Q: The target is a putative acetyltransferase from Dielma fastidiosa.

Target sequence: METKRLILRKFAQRDLFDFFEYASQSDVGINAGWKPHVKISESFEILKNFIASDEILGIEEKASHKLIGSVGLHLDERFRRGIASRELGYVLNHDYWGHGYMSEAVSAVLYVGFVNMHLEIITCGHYPKNDRSRKVIEKNGFKYEGLIRHHSRLYTGEIMDLCQYSITREEYIQKK

Starting minibinder sequence: MTKKELLYAIKDAINAGDDEEFMSKFADYIDYVAPEHYKQFKGMSVEEFKEYVKYAIDKHLGLN

Predicted complex (target, then binder):
């Protein structure tokens, strides 16, 4: 699937070094709750999972043909029963922040989720101090649901709350 | 696995046409020598990696 500046596509083996570049950045994975990669072999094992997955797409910048991030709709049925629901997650190479790329990718994935996948609700959350993610979430029409206290423990040992959001299919269709 | 064993495993994977095995053993090789050396391979396709690696193996073994 394409946007103005991006190609959202399945990951491929050729993505290894572009993937390692952003996965090894100190401030990229921690905001999504995972440890920066140190070994290229570590990145390749994760990349093989991404290639096999139906849940995650690579973000390719058209101008450079570079893989610059990932965006996904992950299955999470433990909280809801009988509702077609997915959780939105994303990361972007630090060098590509501040250009609206993530909002562009998220907007396209919301279309896929609600129109092509017939989802009834999409959720997304951010850690309290992650203002960049908050702005992306709010810009895409998500509604705040609340703070989930002690939601997760980071690899650093720090306990994190999560600011949780959602957008319903009706809200998405009503927004233009 | 030693450096030499990794090089032979990479060569075997290239000869078998097994791209997944090639990428796996090549990643192990770069980790072995130094992970930051991945930067010299940025922008290379898998085919470019194969050609570079074939050359490096032959040079290391004294083959022409």
């Amino acid at each position: 699937m394409e946007t103005k500046r991006l190609i959202l596509r399945k990951f491929a083996q050729r993505d290894l070094f572009d993937f390692f570049e952003y996965a090894s950045q100190s401030d990229v994975g921690i905001n999504a709750g995972w440890k920066p990669h140190v070994k290229i072999s570590e990145s390749f094992e994760i990349l093989k999972n991404f290639i096999a997955s139906d849940e995650i797409l690579g973000i390719e910048e058209k101008a450079s043909h570079k893989l610059i991030g990932s965006v996904g709709l992950h299955l999470d049925e433990r909280f809801r029963r009988g509702i077609a629901s997915r959780e939105l997650g994303y990361v972007l190479n630090h060098d590509y922040w501040g250009h609206g790329y993530m909002s562009e990718a998220v907007s396209a994935v919301l279309y896929v989720g609600f129109v092509n996948m017939h989802l009834e609700i999409i959720t997304c959350g951010h850690y309290p101090k992650n203002d960049r993610s908050r702005k992306v979430i709010e810009k895409n029409g998500f509604k705040y649901e609340g703070l989930i206290r002690h939601h997760s423990r980071l690899y650093t040992g720090e306990i994190m709350d999560l600011c949780q959001y959602s957008i319903t299919r009706e809200e998405y269709i009503q927004k233009k | 696995m030693t450096k030499k064993e990794l090089l032979y495993a990479i060569k075997d994977a290239i000869n078998a046409g097994d791209d997944e095995e090639f990428m796996s053993k090549f990643a192990d090789y770069i980790d072995y020598v130094a992970p930051e050396h991945y930067k010299q391979f940025k922008g290379m396709s898998v085919e470019e990696f194969k050609e570079y690696v074939k050359y490096a193996i032959d040079k290391h073994l004294g083959l022409n």

A: All structures and binding outcomes here are computed predictions, not experimental measurements.

Q: With the starting binder as the reference, what does Y38N do?

A: It is predicted to diminish binding. The binder's loop tyrosine rests against target F17, F20 and I40, while the mutant has no reliably modelled pose. Losing a ring over that hydrophobic patch may be the cost, at least in this sequence background.

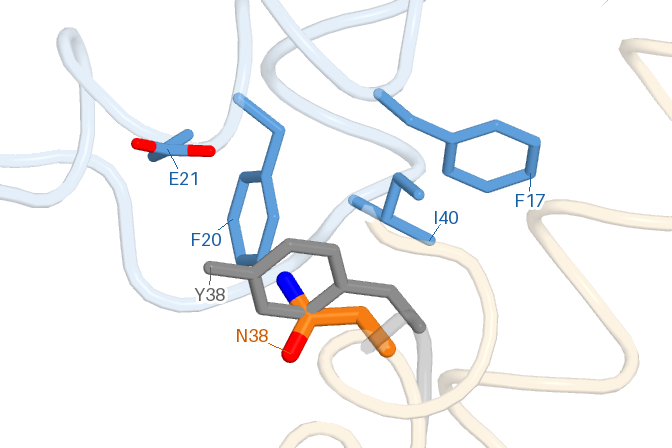
Binder Y38N beside target F17, F20, E21 and I40, with the old side chain gray, the new one orange and target residues blue. Here and below, any dashes link polar atoms that lie close in one sampled model; a bond that most other predictions lack is treated as absent in the text.

Q: What about Y38H at the same position?

A: Predicted binding is about the same, so the reference stays. Histidine meets target F17, F20 and I40 just as tyrosine does, suggesting that a smaller ring can cover the patch.

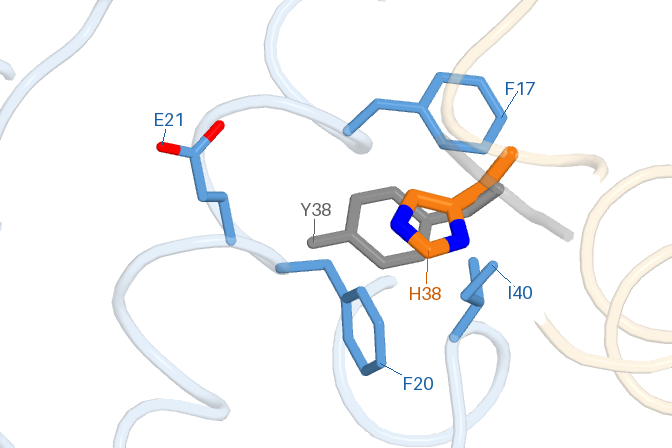
Binder Y38H with target F17, F20, E21 and I40.

Q: How does D19T, in helix 2, fare?

A: It leaves predicted binding essentially unchanged. Aspartate and threonine both only graze target Q13, so there seems little to gain or lose.

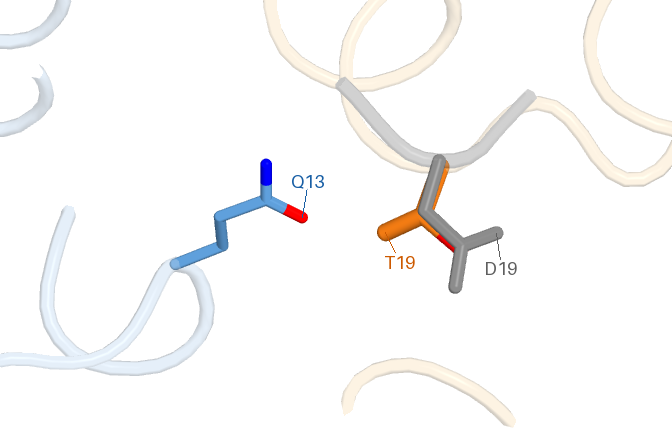
Binder D19T near target Q13.

Q: And the loop substitution F41D?

A: This mutant is predicted to diminish binding. Binder F41 lies against target F17, and with aspartate the complex becomes uncertain. A charged group is probably a poor replacement for a ring beside an aromatic surface.

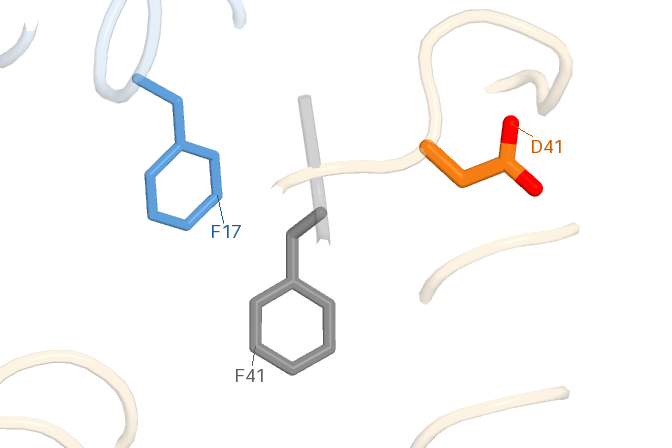
Binder F41D, overlaid on the reference pose, with target F17.

Q: What happens with A27I in helix 2?

A: The prediction is diminished binding. Alanine sits against target I40 and S41, whereas the isoleucine mutant cannot be placed with confidence. The fit may be too close for a larger, branched side chain.

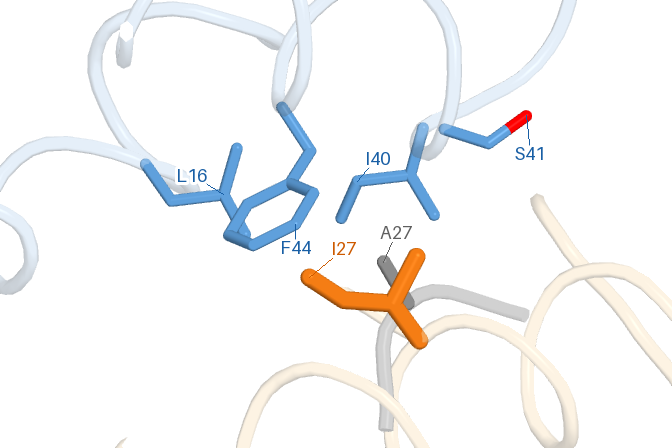
Binder A27I among target L16, I40, S41 and F44.

Q: What does E20M do on that helix?

A: Predicted binding holds level. Binder E20 touches target F44 and K48, and methionine keeps both while reaching Q13 and I51. The wider contact brings no clear advantage, so glutamate stays.

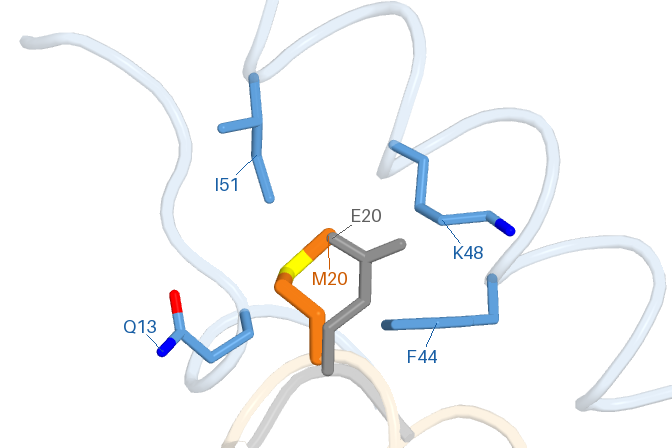
Binder E20M with target Q13, F44, K48 and I51.

Q: How about M23G/F41L?

A: The pair is predicted to diminish binding. In the reference, M23 on helix 2 nestles against target Q13, L16 and F44, and loop residue F41 meets target F17. The mutant has no dependable pose. Glycine removes a side chain and tends to loosen helices, while leucine gives up a ring, so either could be responsible.

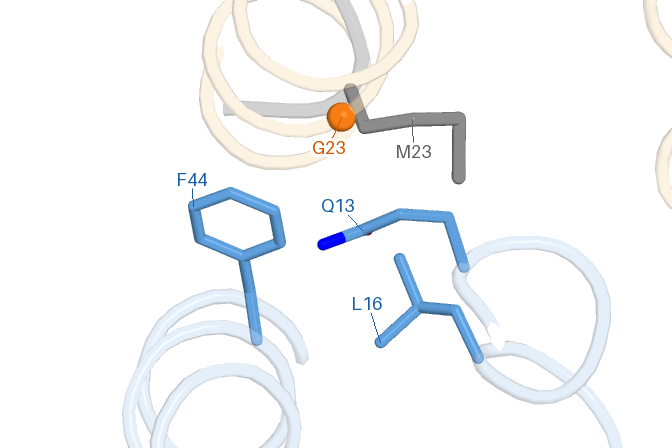
Binder M23G with target Q13, L16 and F44.

Q: What comes of E36K, in the loop after helix 2?

A: It is predicted to boost binding, and this mutant becomes the reference. Neither residue keeps a contact with the target, although binder I30 now touches target F17. Reversing the charge might affect the loop or long-range electrostatics, but the contacts do not settle the cause.

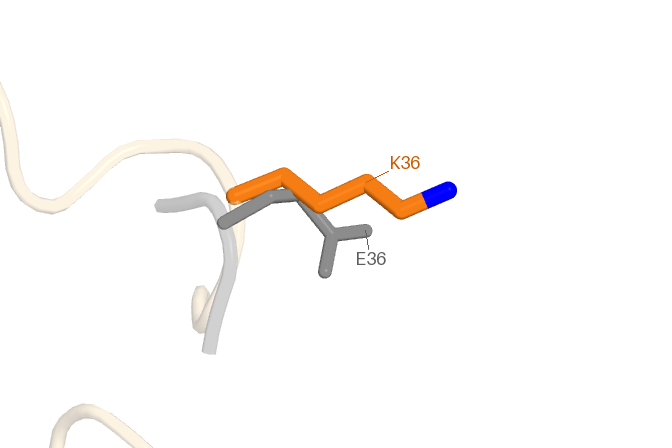
Binder E36K, with no target residue near enough to draw.

Q: On that background, what does Y32L/K42Q do?

A: It is predicted to boost binding greatly, and both substitutions join E36K in the reference. Binder K42, in the loop, forms a salt bridge with target E21 but also lies near the positive target K66. Glutamine instead hydrogen-bonds to target D18 and E21 and leans on F17, plausibly keeping polar partners without the repulsion.

Position 32 on helix 2 makes no lasting target contact with either residue, and binder I30 loses its contact with target F17. K42Q offers the more visible explanation, but the two effects cannot be separated.

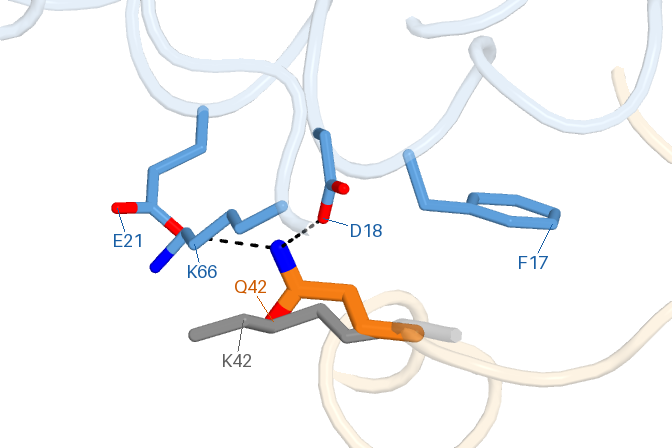
Binder K42Q with target F17, D18, E21 and K66.

Q: And Y55K, in helix 3?

A: Predicted binding hardly moves, and the substitution is not kept. Neither tyrosine nor lysine engages the target consistently.

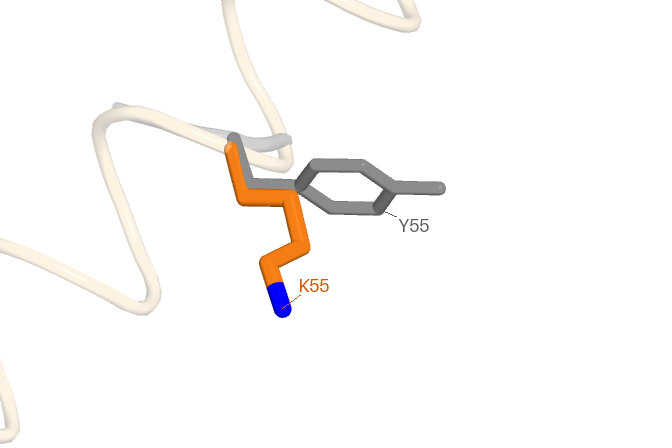
Binder Y55K, with no target residue within drawing range.

Q: What about V53A on the same helix?

A: A large boost in binding is predicted, so V53A is carried forward. Neither valine nor alanine holds a target contact, but binder V46 gains one with target Q13, and binder F49 with target R14. The smaller side chain may let helix 3 settle differently against the target, an indirect effect.

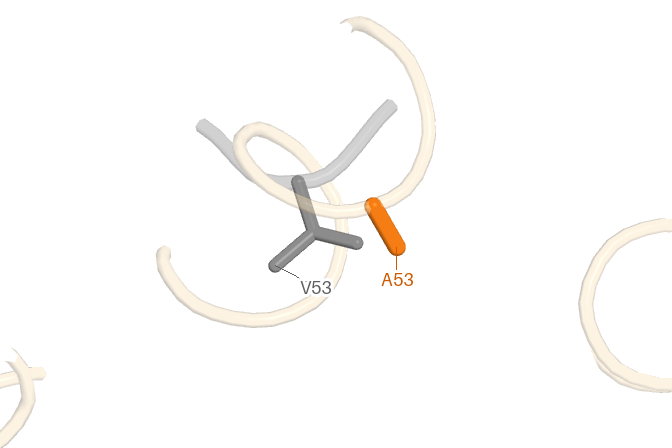
Binder V53A, with no target residue close enough to show.

Q: How does D19H/I30V compare with that reference?

A: It comes out about even in predicted binding, and neither substitution is kept. Both lie on helix 2. Histidine, like aspartate, only brushes target Q13, while valine retains isoleucine's contact with target I40 and adds F17.

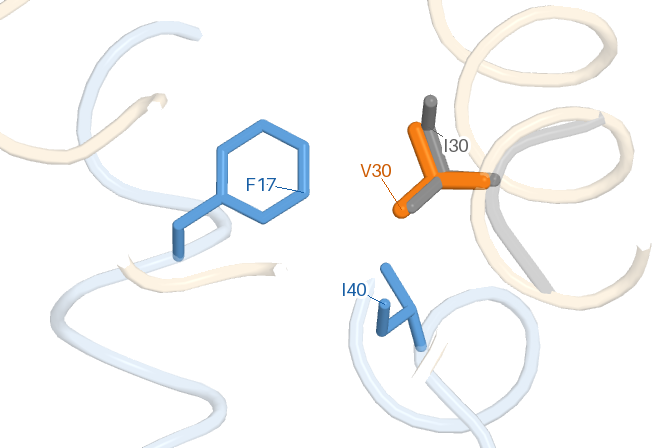
Binder I30V with target F17 and I40.

Q: What does K39H do in the binder's loop?

A: It makes no appreciable difference to predicted binding. Lysine skims target E21 and histidine rests more fully against it, but the reference stays as it is.

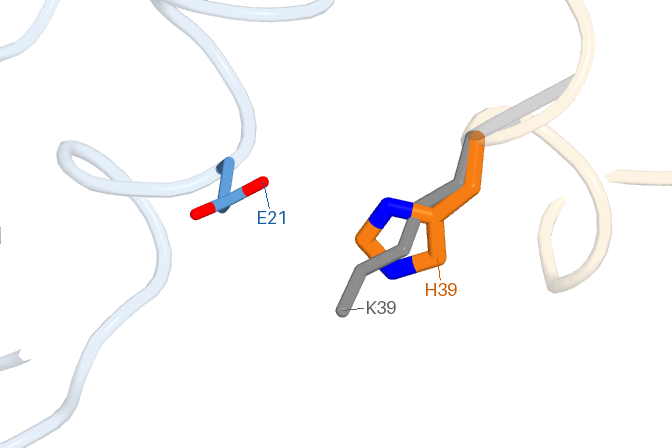
Binder K39H beside target E21.

Q: What is the result for D28L/Y38N?

A: Binding is predicted to stay about the same, so the pair is not adopted. On helix 2, leucine sits against target S41, which aspartate scarcely reaches. Binder Y38 touches target F17, F20 and E21 in this reference; asparagine touches F17, F20 and I40, and binder K39 picks up target E21.

Y38N alone is predicted to diminish binding in the starting design, so its effect appears to depend on context. Either D28L or the substitutions already carried forward could be cushioning it.

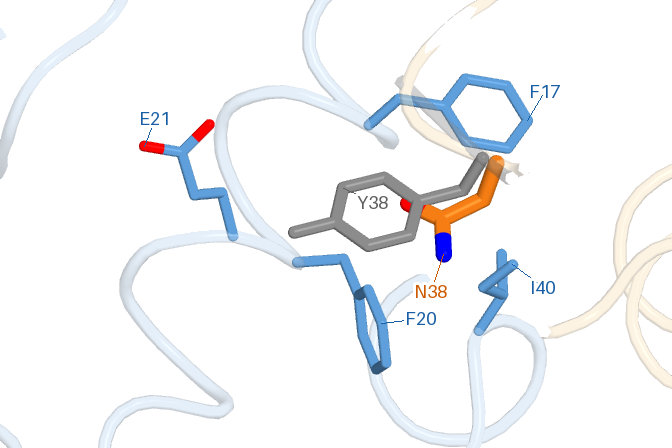
Binder Y38N, from D28L/Y38N, with target F17, F20, E21 and I40.

Q: And the aromatic exchanges Y29F/F49Y?

A: Predicted binding is similar, and the reference stands. Position 29 on helix 2 has no persistent target contact either way. On helix 3, tyrosine preserves the contacts of F49 with target R14 and F17 and adds a hydrogen bond to the R14 backbone. That bond may only repay the cost of taking the hydroxyl out of water.

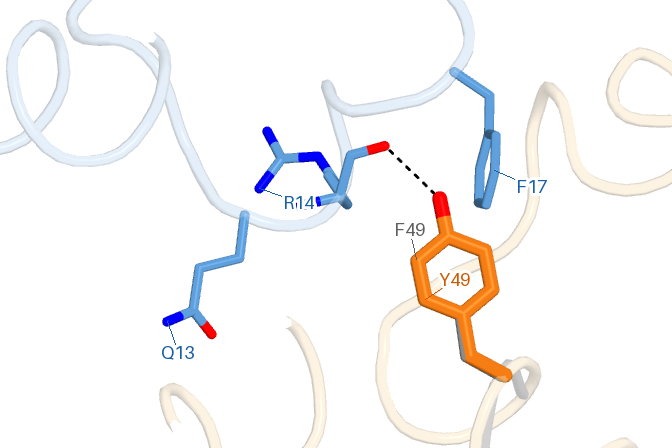
Binder F49Y with target Q13, R14 and F17.

Q: How does G17N fare, in the loop before helix 2?

A: It is predicted to leave binding much as it is. Neither glycine nor asparagine has a stable partner on the target, and glycine stays.

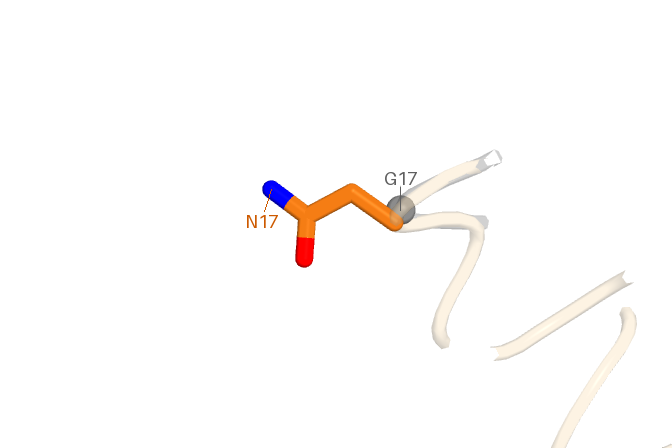
Binder G17N, with no target residue near enough to appear.

Q: What about the loop substitution P35M?

A: No real change in binding is predicted, and proline is retained. It just grazes target I40, whereas methionine lies against target F20, K39 and I40. Meanwhile target I40 gains binder Y38 and loses binder I30, so the packing seems partly redistributed.

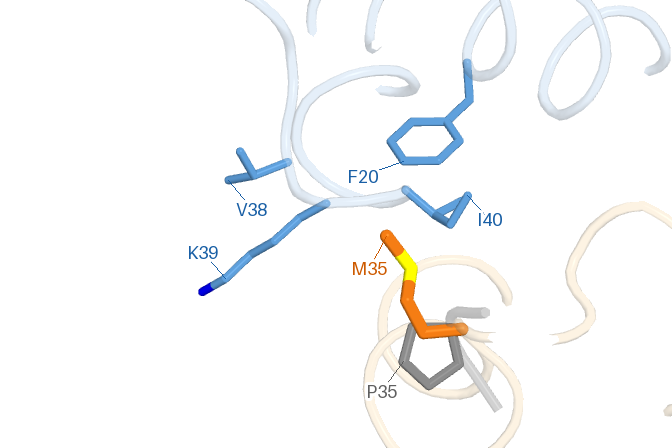
Binder P35M with target F20, V38, K39 and I40.

Q: What does M23E/P35A do?

A: It is predicted to diminish binding sharply. Binder M23 fits against target Q13, L16 and F44, while P35 hardly reaches target I40, and the mutant yields no trustworthy pose. A charge facing leucine and phenylalanine is a likely cause, though losing the loop proline may contribute.

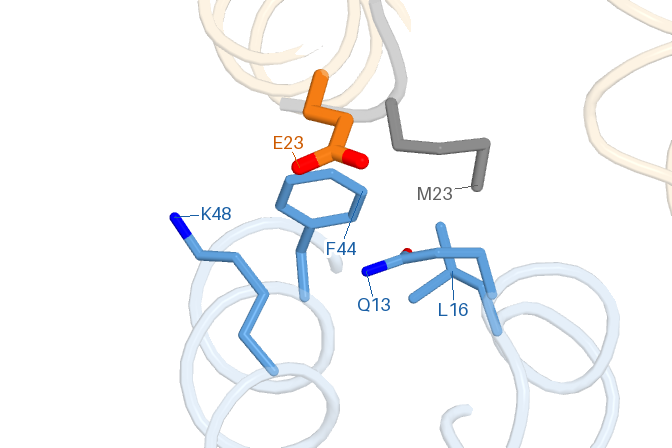
Binder M23E with target Q13, L16, F44 and K48.

Q: And M23K/D28G?

A: Here too, predicted binding is greatly diminished. The reference has M23 in that same largely hydrophobic site and D28 lightly touching target S41, but the mutant's placement is uncertain. Lysine may suit the site as poorly as glutamate, and glycine may weaken helix 2. Each M23 mutant carries a second substitution, so the methionine's importance remains an inference.

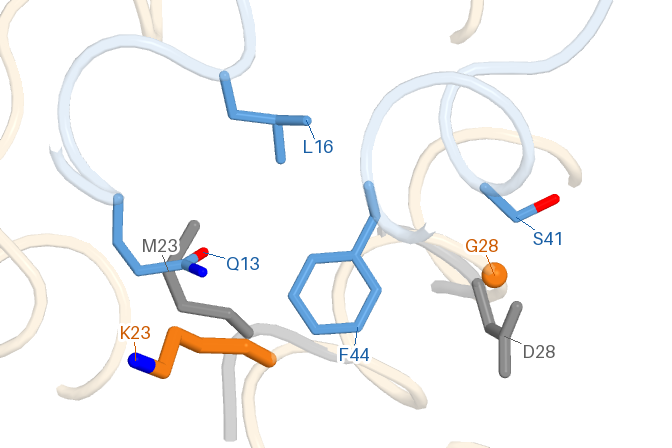
Binder M23K/D28G with target Q13, L16, S41 and F44.

Q: Which design is best overall?

A: The reference carrying Y32L/E36K/K42Q/V53A. Together these substitutions are predicted to boost binding greatly over the start, and the interface is modelled with confidence.

Final sequence: MTKKELLYAIKDAINAGDDEEFMSKFADYIDLVAPKHYKQFQGMSVEEFKEYAKYAIDKHLGLN

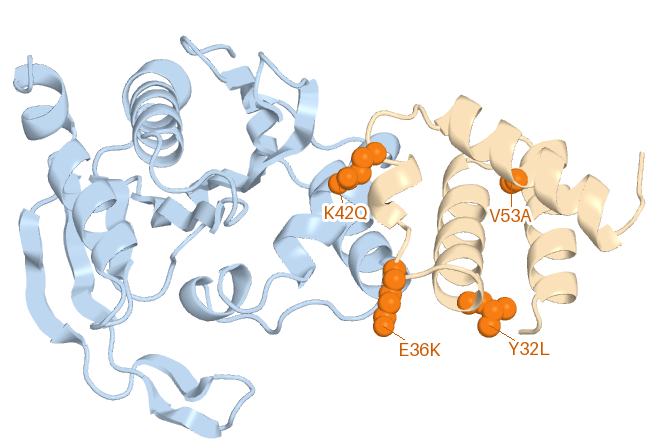
The final complex, with the target pale blue, the binder pale orange and the Y32L/E36K/K42Q/V53A side chains as orange spheres.

Q: What does this target want from a binder?

A: The predictions favor nonpolar cover for two patches. Target L16 and F44 take binder M23, with binder E20 and S24 also against F44. Target F17 gathers the binder's aromatic F26, Y38, F41 and F49. There is some latitude here: histidine serves at 38, and tyrosine at 49 is tolerated alongside Y29F.

Around target I40 and S41, they favor a small residue at binder position 27 and an aliphatic one at 30. Binder D31 hydrogen-bonds to the backbone of both target residues and to the S41 side chain, although no mutant tests it. Near target D18, E21 and K66, the favored design has a neutral, polar glutamine at 42, introduced together with L32. It also has lysine at 36 and alanine at 53, both outside the contact surface, while binder V46 and F49 lie against target R14.

The predictions argue against bulk at binder position 27, aspartate at 41 and probably charge or glycine at 23, and asparagine at 38 is a risk that depends on the background. Extra contacts at binder positions 20, 35 or 39 bring no clear predicted gain in binding.